Engineer: The target is a bacterial DUF4440 domain-containing protein: MSGAGLPADAALAAGLEVLERALHAPAVRADPERLDALLDEDFSEIGSSGQCYGRDAALQEIPLERAQVLIESEQYAVWLLADGLAQVRYRSRHYLDGQPQGWVLRSSLWRRHGDGWRMLFHQGTPEAR

The starting antibody Fv, numbered sequentially along each chain, is: VH: QVQLQHSGGGLEQPGGSLRISCAASGFTFSDYAMSWVRQAPGKGLQWVSTIFARGSDTHYADSVRGRFTVSRDTSKNMVYLQMNSLRVEDTALYYCVKEGWRSNFWGQGTLVTVSS VL: DIQMTQSPATLSVSPGETVTLSCRASQSIGYVLAWYRHKAGQAPMILVSGKNKRASGAPARFSGSGYGTEFTLTITSLQSEDFAVYYCLQNREFPFTFGQGTKVEVK

In silico complex, binder last:
């Protein structure tokens, strides 16, 4: 079903990939003020375990997570779904104490906020195999 | 509106056990970390324990680690604190706290008294 | 563990005055600090956190300042409900720790 959205132009795709990767960076994840600036007021997520979480849990809990969590991501694709609404798709995996975890397919929605963008929604689905 | 209803407090002997509970309503329980904070008579506030919404990780103050266990039941919107090997210094008013970004909500507290 | 030290222990003031309460952390906590007011017989109330972000329902007369290890809470034009005990809390890292409290009492 490739006709529902338009691929984002190169500038938008690169910009949103930078923002998505910023949320993976340890320095940003440890700083609740920087997370607050990147998450939409209505932010929600469905974790790869199938549990749903709100904005407050993300802002409270991500900065307190274990210090050795590293995130690797690849295969980014960005789609413009409507004016001011884009989807970022990619896969990622976490390293816990240096041990790679399984790959997770990710989908995020980004909504325009002023001259920038904030993440409205995030979902992870464990990759088959 | 947010409500946190306490239950399970009371009197117990040193070395005994007690479970206190907090029933949550008025918000999506699974979206929020929950904490226990206590205040002993004549003393200040002391953080006791936190249980995360994401992954349900648990954390404890040093004075209770190994003796207290925090847990949650999302199907019943309940937070529990199982208190084992109670000591006189565990006597306090125990508050259940709904955590939140720059805002939180505290229950009215339940009194736990540990004495011979 | 991060130790939080509040000063003064007790402050005697009149209604309408402006006061400043201090909180010091034993190591840097950045901006990750919250202030609470605790009136006898009531649950504690969060007032200010982070970069002077007033909590929902907290009166505008409360403001916070500080970074790293030194923090202040300023209360302008004290009201009758402000005669209470004030606590600072660091939630930068576990275990979370409160200061020992500052009692603000009527002169």
């Amino acid at each position: 079903m490739s006709g529902a959205g338009l691929p984002a132009d190169a500038a938008l795709a690169a910009g949103l990939e930078v923002l998505e990767r910023a949320l993976h960076a340890p320095a940003v994840r440890a700083d609740p003020e920087r997370l607050d600036a990147l998450l939409d007021e209505d932010f929600s997520e469905i974790g790869s375990s199938g549990q749903c979480y709100g904005r407050d849990a993300a802002l409270q809990e991500i900065p307190l997570e274990r210090a050795q969590v590293l995130i690797e991501s690849e295969q980014y694709a960005v789609w413009l779904l409507a004016d001011g609404l884009a989807q970022v798709r990619y896969r990622s995996r976490h390293y816990l104490d240096g041990q790679p975890q399984g790959w997770v397919l990710r989908s995020s929605l980004w909504r325009r906020h002023g001259d920038g963008w904030r993440m409205l929604f995030h979902q992870g689905t464990p990759e088959a195999r | 509106q947010v409500q946190l209803q306490h239950s399970g407090g009371g009197l117990e002997q040193p070395g005994g056990s007690l479970r206190i509970s907090c029933a949550a309503s008025g918000f999506t329980f699974s979206d929020y970390a929950m904490s226990w904070v206590r205040q002993a008579p004549g003393k200040g506030l002391q953080w006791v324990s936190t249980i995360f919404a994401r992954g349900s990780d648990t954390h404890y103050a040093d004075s209770v680690r190994g003796r207290f266990t925090v847990s949650r039941d999302t199907s019943k919107n309940m937070v529990y604190l199982q208190m084992n090997s109670l000591r006189v210094e565990d006597t306090a008013l125990y508050y259940c706290v709904k955590e939140g970004w720059r805002s939180n909500f505290w229950g009215q507290g339940t009194l736990v008294t540990v004495s011979s | 563990d991060i130790q939080m030290t509040q000063s003064p222990a007790t402050l005697s003031v009149s209604p309408g005055e402006t006061v400043t309460l201090s909180c010091r952390a034993s190591q840097s906590i950045g901006y990750v600090l919250a202030w609470y007011r605790h009136k006898a017989g009531q649950a504690p109330m969060i007032l200010v956190s982070g970069k002077n972000k007033r909590a929902s329902g907290a009166p505008a007369r409360f403001s916070g300042s500080g970074y790293g290890t030194e923090f202040t809470l300023t209360i302008t034009s004290l009201q009758s409900e402000d005669f209470a005990v004030y606590y600072c809390l660091q939630n930068r890292e576990f275990p979370f720790t409160f200061g020992q409290g500052t009692k603000v009492e009527v002169k």

Analyst: All structures and binding outcomes here are computational estimates, and none has been measured.

Engineer: Does heavy-chain W101→N with light-chain R92→I help or hurt?

Analyst: It hurts predicted binding badly, so the starting Fv remains the working design. In CDR-H3, W101 rests against target P32, D36 and L59 and hydrogen-bonds to D36, while R92 in CDR-L3 only grazes target P63 and L64. The variant cannot be placed reliably. Losing the broad indole ring is the likelier cause, though the swaps are not separated.

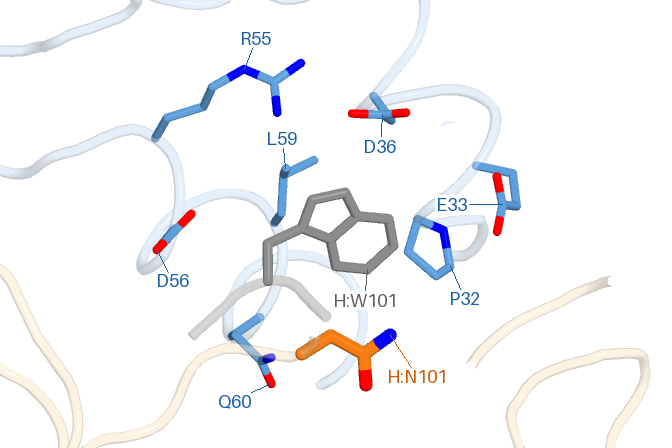
Heavy-chain W101→N overlaid on the earlier pose, with the old side chain gray, the new one orange, and target residues including P32, D36 and L59 blue. Dashes in these pictures mark polar contacts in a single prediction; the description keeps to bonds found in a majority of the models.

Engineer: Can you tell me whether heavy-chain F52→N with light-chain F96→L improves or worsens binding?

Analyst: It worsens predicted binding greatly, and neither swap is kept. F52 in CDR-H2 lies against target E61 and L64, and F96 in CDR-L3 meets that same leucine. No dependable pose emerges for the variant. Removing both rings may strip too much nonpolar cover from target L64.

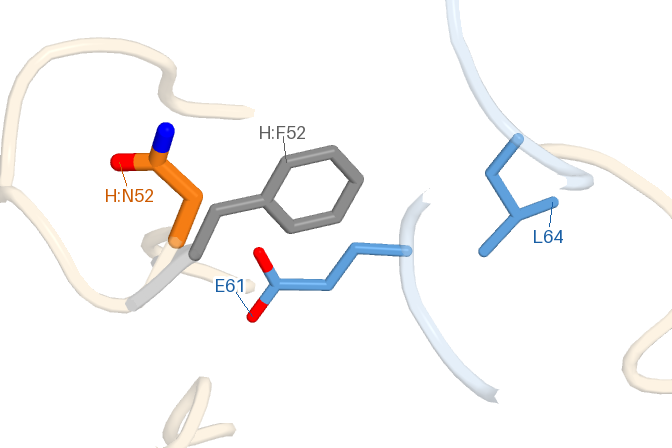
Heavy-chain F52→N overlaid on the earlier pose, beside target E61 and L64.

Engineer: Does heavy-chain D31→E favour binding or disfavour it?

Analyst: It favours binding in the prediction, and E31 enters the working design. The CDR-H1 aspartate sits against target G54 and hydrogen-bonds to its backbone. Glutamate keeps the charge and reaches farther, but gives up that bond and only brushes target Y53, G54 and A57. These contacts do not explain the gain.

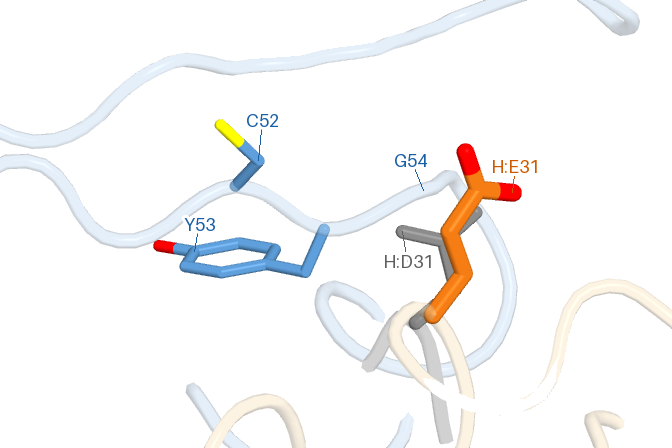
Heavy-chain D31→E beside target C52, Y53 and G54.

Engineer: How would you characterise the outcome of heavy-chain G55→D with D57→S?

Analyst: Improved predicted binding, and both swaps carry forward. Neither original CDR-H2 residue holds a steady target contact, nor does the new serine. D55 lands near target E61, a pairing of negative charges that would ordinarily repel. The benefit may be indirect, perhaps through loop shape, and this design alone cannot assign it to either swap.

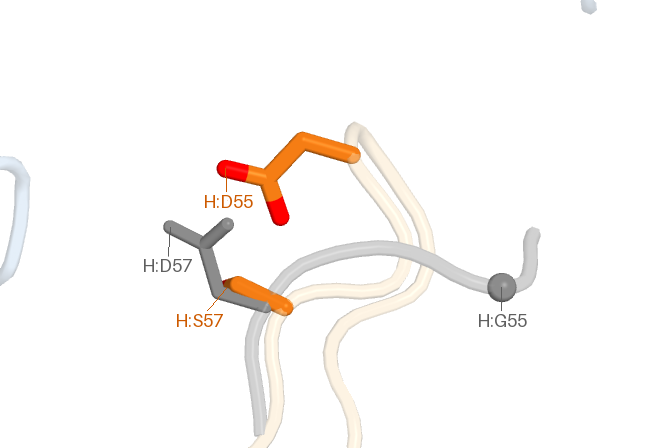
Heavy-chain G55→D and D57→S, with the old binder overlaid on the new pose and no target residue near enough to draw.

Engineer: True or false: with heavy-chain E31→W and S56→D, the antibody no longer binds as well as the working design.

Analyst: False; it is predicted to bind better, and both swaps are kept. In the working design, E31 rests against target Y53, whereas tryptophan spreads across target S44, C52, Y53 and G54. In CDR-H2, S56 has no lasting contact, but the new heavy-chain D56 hydrogen-bonds to target Q51. A flat ring plausibly suits this strand surface, and a carboxylate is a good hydrogen-bond acceptor, so either or both could contribute.

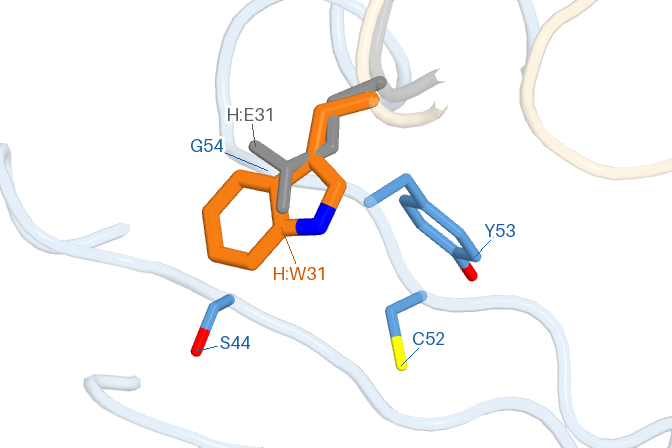
Heavy-chain E31→W beside target S44, C52, Y53 and G54.

Engineer: Is the effect of heavy-chain A33→R with D55→Y on affinity positive, negative, or null?

Analyst: Negative, as modelled, so the working design stands. A33 in CDR-H1 hardly reaches target E61, while arginine lies along target Q60 and E61 and bonds to the Q60 backbone. Y55 removes the negative charge near target E61 but only skims target Q51 and Y53. Heavy-chain W101 regains packing and a hydrogen bond with target D36, while heavy-chain D56 loses its bond to target Q51. Disturbing CDR-H2 may outweigh the added contacts.

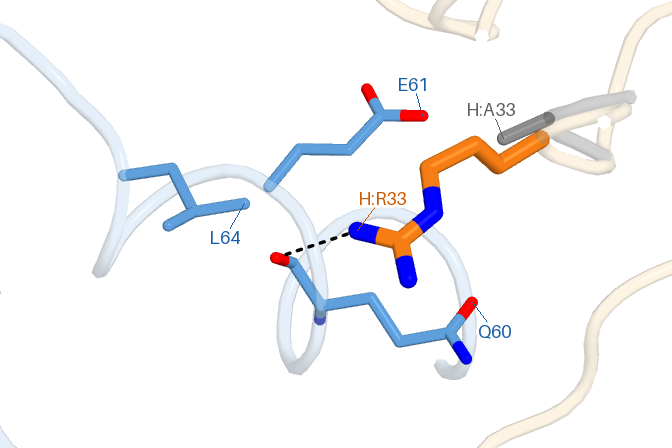
Heavy-chain A33→R beside target Q60, E61 and L64.

Engineer: Does heavy-chain A53→L with light-chain F96→W help or hurt?

Analyst: It hurts computed binding severely, and both are dropped. In CDR-H2, leucine keeps alanine's backbone hydrogen bond to target E61 and adds contact with target Y53. The tryptophan still meets target L64 and also reaches Q60. Light-chain Y31 gains contact with target E33, but heavy-chain R54 loses target A57. Crowding by the larger side chains is possible, though the contacts hardly account for so large a fall.

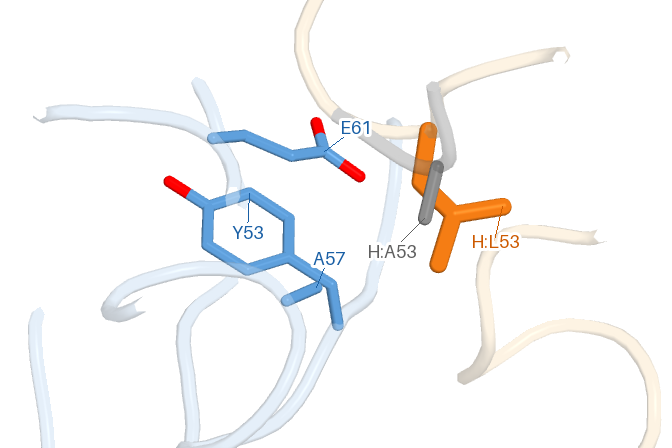
Heavy-chain A53→L beside target Y53, A57 and E61.

Engineer: Can you tell me whether heavy-chain F52→L alone improves or worsens binding?

Analyst: Neither; the prediction looks neutral, and F52 stays. Leucine keeps the contact with target E61 but not L64. Light-chain R92 gains a hydrogen bond to the target P63 backbone, and heavy-chain D55 is no longer close to target E61. A smaller hydrophobic side chain apparently can stand in for the ring.

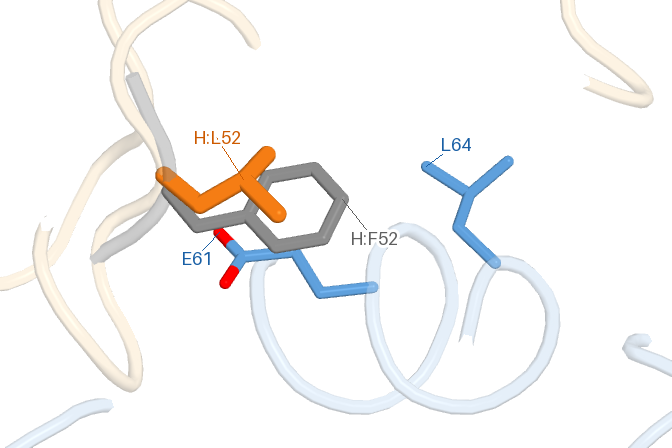
Heavy-chain F52→L beside target E61 and L64.

Engineer: Does heavy-chain D55→G favour binding or disfavour it?

Analyst: It disfavours predicted binding, so D55 stays. Glycine removes the like-charge pairing with target E61 and bonds to target Q51 through its backbone. However, the hydrogen bonds from heavy-chain R54 to target Y53 and from heavy-chain D56 to target Q51 both disappear. This swap isolates the aspartate's value, which may lie in holding the loop in a shape that serves its neighbours.

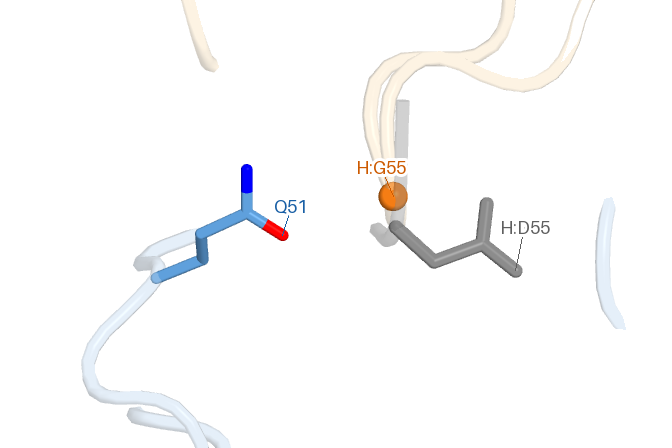
Heavy-chain D55→G beside target Q51.

Engineer: True or false: with heavy-chain F52→K and G100→L, binding falls short of the working design.

Analyst: True, it is expected to bind less well, and neither is kept. Lysine retains target E61 but loses L64. In CDR-H3, G100 makes a backbone hydrogen bond to target Q60, which leucine merely brushes, and heavy-chain W101 loses contact with target D56. Light-chain Y31 and R92 gain contacts with target E33 and P63, respectively, without making up the difference. The CDR-H3 backbone may need glycine's compactness, but the lysine could also be responsible.

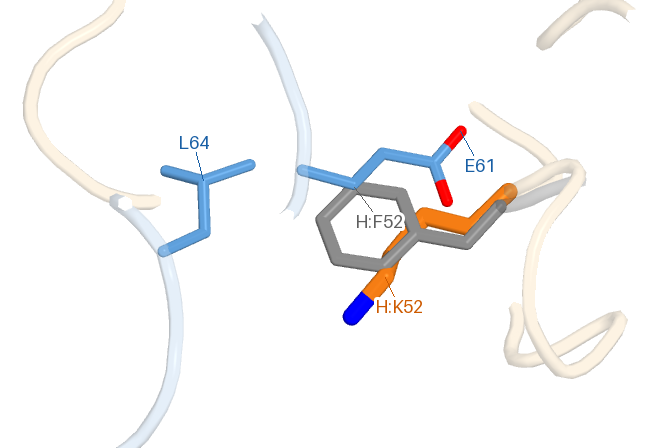
Heavy-chain F52→K beside target E61 and L64.

Engineer: Is the effect of heavy-chain W31→H with F52→G on affinity positive, negative, or null?

Analyst: Strongly negative in the prediction, so the working design is unchanged. Histidine covers target C52 and Y53 but gives up S44 and G54. Glycine loses target L64 and scarcely meets E61. Light-chain R92 again bonds to the target P63 backbone. Shrinking both aromatic residues probably sacrifices too much packing, though their shares are unknown.

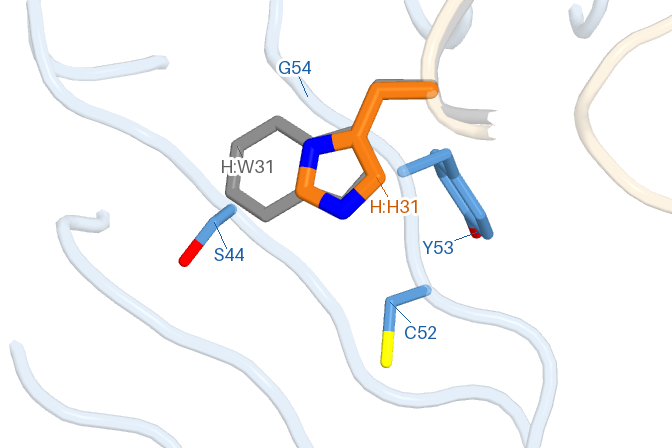
Heavy-chain W31→H beside target S44, C52, Y53 and G54.

Engineer: Does heavy-chain F52→Y with R102→Y help or hurt?

Analyst: It hurts modelled binding, and neither carries forward. Y52 keeps target E61 and loses L64, but so does the neutral leucine. In CDR-H3, R102 by now only grazes target D36, whereas Y102 hydrogen-bonds to it. Heavy-chain W101 also gains contact with target Q60, and light-chain Y31 with target E33. The contacts leave the decline unexplained, although removing a positive charge near an acidic helix could matter.

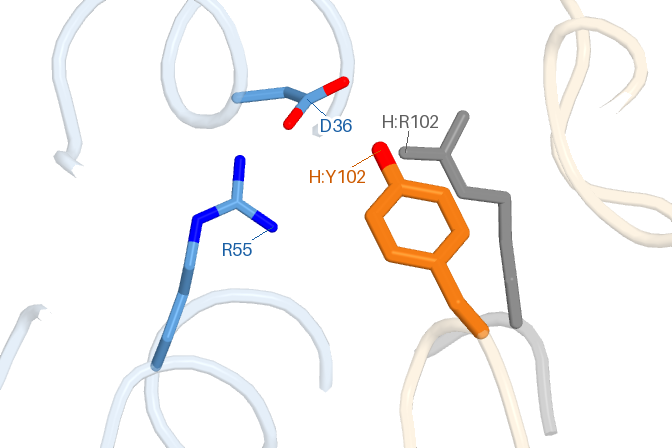
Heavy-chain R102→Y beside target D36 and R55.

Engineer: Can you tell me whether heavy-chain S30→A with W31→T improves or worsens binding?

Analyst: It worsens predicted binding, so both are set aside. Position 30 in CDR-H1 makes only glancing contact with target C52 as either serine or alanine. Threonine keeps target Y53 but loses the tryptophan's reach over S44, C52 and G54. That lost coverage is the likelier cause, though it is not isolated.

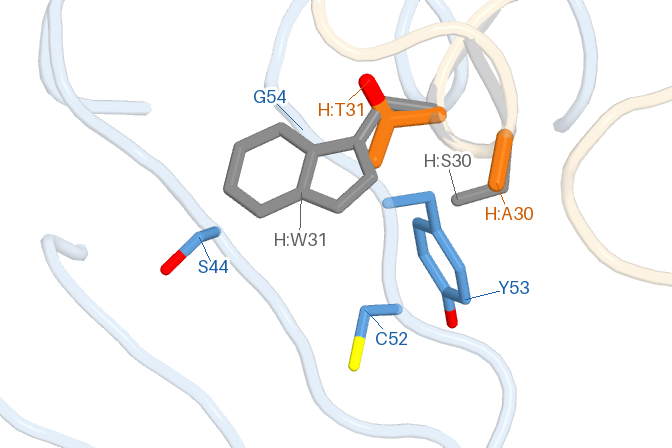
Heavy-chain W31→T and S30→A beside target S44, C52, Y53 and G54.

Engineer: Does heavy-chain S30→R with R54→F favour binding or disfavour it?

Analyst: It heavily disfavours computed binding, and neither is adopted. S30 only skims target C52, but R54 in CDR-H2 lies against target Y53, A57, E61 and I62. Although near the positive target R29, it forms a salt bridge with target E65 and hydrogen-bonds to Y53 and, through its backbone, E61. The variant has no trustworthy pose. Phenylalanine cannot supply arginine's polar side-chain interactions, which may explain much of the loss.

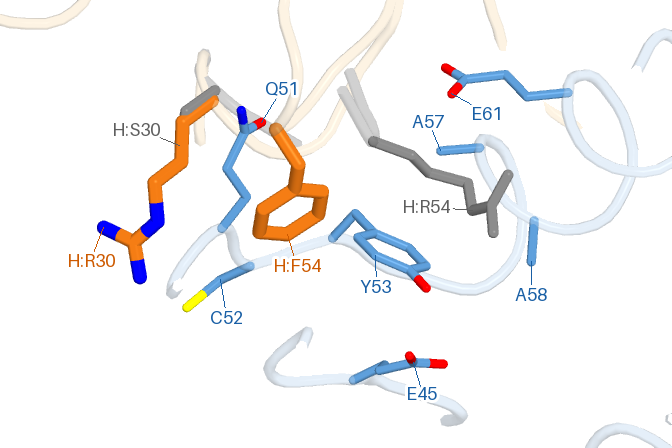
Heavy-chain R54→F and S30→R overlaid on the earlier pose, with target residues including C52, Y53, A57 and E61.

Engineer: Does heavy-chain F52→I with R54→E work for binding or against it?

Analyst: Strongly against it, as predicted, so the working design holds. The complex is too uncertain to read new contacts from. Glutamate reverses the charge of a residue that sits by target E61 and E65, so repulsion is a reasonable inference. Branched isoleucine may also fit poorly where F52 meets target E61 and L64.

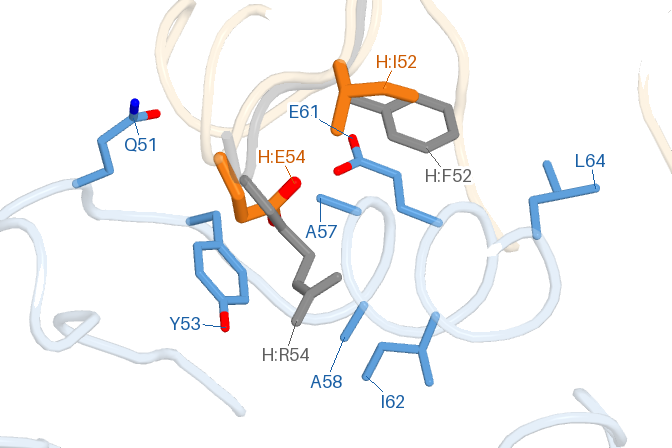
Heavy-chain R54→E and F52→I overlaid on the earlier pose, with target residues including Y53, E61, I62 and L64.

Engineer: How would you characterise the outcome of light-chain V32→M with K51→H?

Analyst: Essentially unchanged predicted binding, and neither is kept. In CDR-L1, the longer methionine turns valine's faint touch on target P32 into firmer packing. In CDR-L2, histidine loses lysine's contact with target E33. The changes may cancel, or both may matter little.

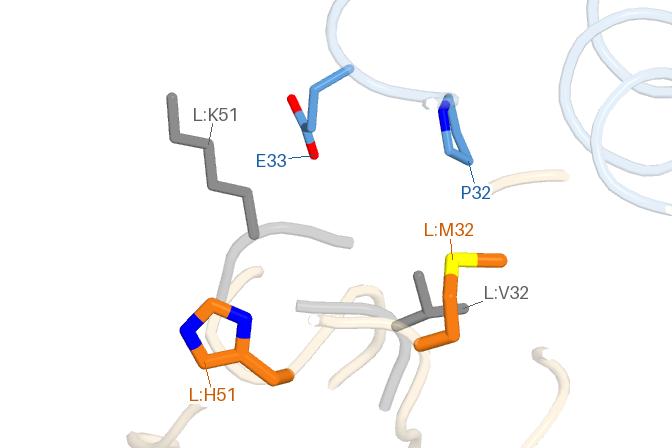
Light-chain V32→M and K51→H beside target P32 and E33.

Engineer: Which design is best overall?

Analyst: The one carrying heavy-chain D31→W, G55→D, S56→D and D57→S, with the light chain unchanged. It is predicted to bind far better than the start, with a confidently modelled interface: VH: QVQLQHSGGGLEQPGGSLRISCAASGFTFSWYAMSWVRQAPGKGLQWVSTIFARDDSTHYADSVRGRFTVSRDTSKNMVYLQMNSLRVEDTALYYCVKEGWRSNFWGQGTLVTVSS VL: DIQMTQSPATLSVSPGETVTLSCRASQSIGYVLAWYRHKAGQAPMILVSGKNKRASGAPARFSGSGYGTEFTLTITSLQSEDFAVYYCLQNREFPFTFGQGTKVEVK

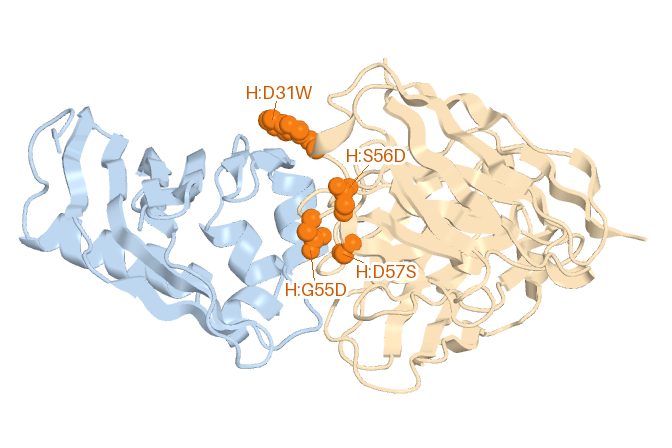
The whole final complex, with the target pale blue, the binder pale orange and side chains that differ from the start as orange spheres.

Engineer: What does this target want from a binder?

Analyst: The predictions favour a broad aromatic at heavy-chain 31, over the target strand around Y53. In CDR-H2, they favour phenylalanine or leucine at 52, a small residue at 53, and arginine at 54 facing target E61 and E65. Heavy-chain D55 appears to support that loop, with heavy-chain D56 bonding to target Q51. Heavy-chain G100 and W101 fit against the target's helices, while light-chain F94 and F96 cover target L64.

They argue against shrinking heavy-chain W31 or W101, removing the positive charge of heavy-chain R54, returning heavy-chain 55 to glycine, or enlarging heavy-chain A53 and light-chain F96 together. Most of these preferences are inferred from paired swaps, and added contacts alone do not reliably improve predicted binding.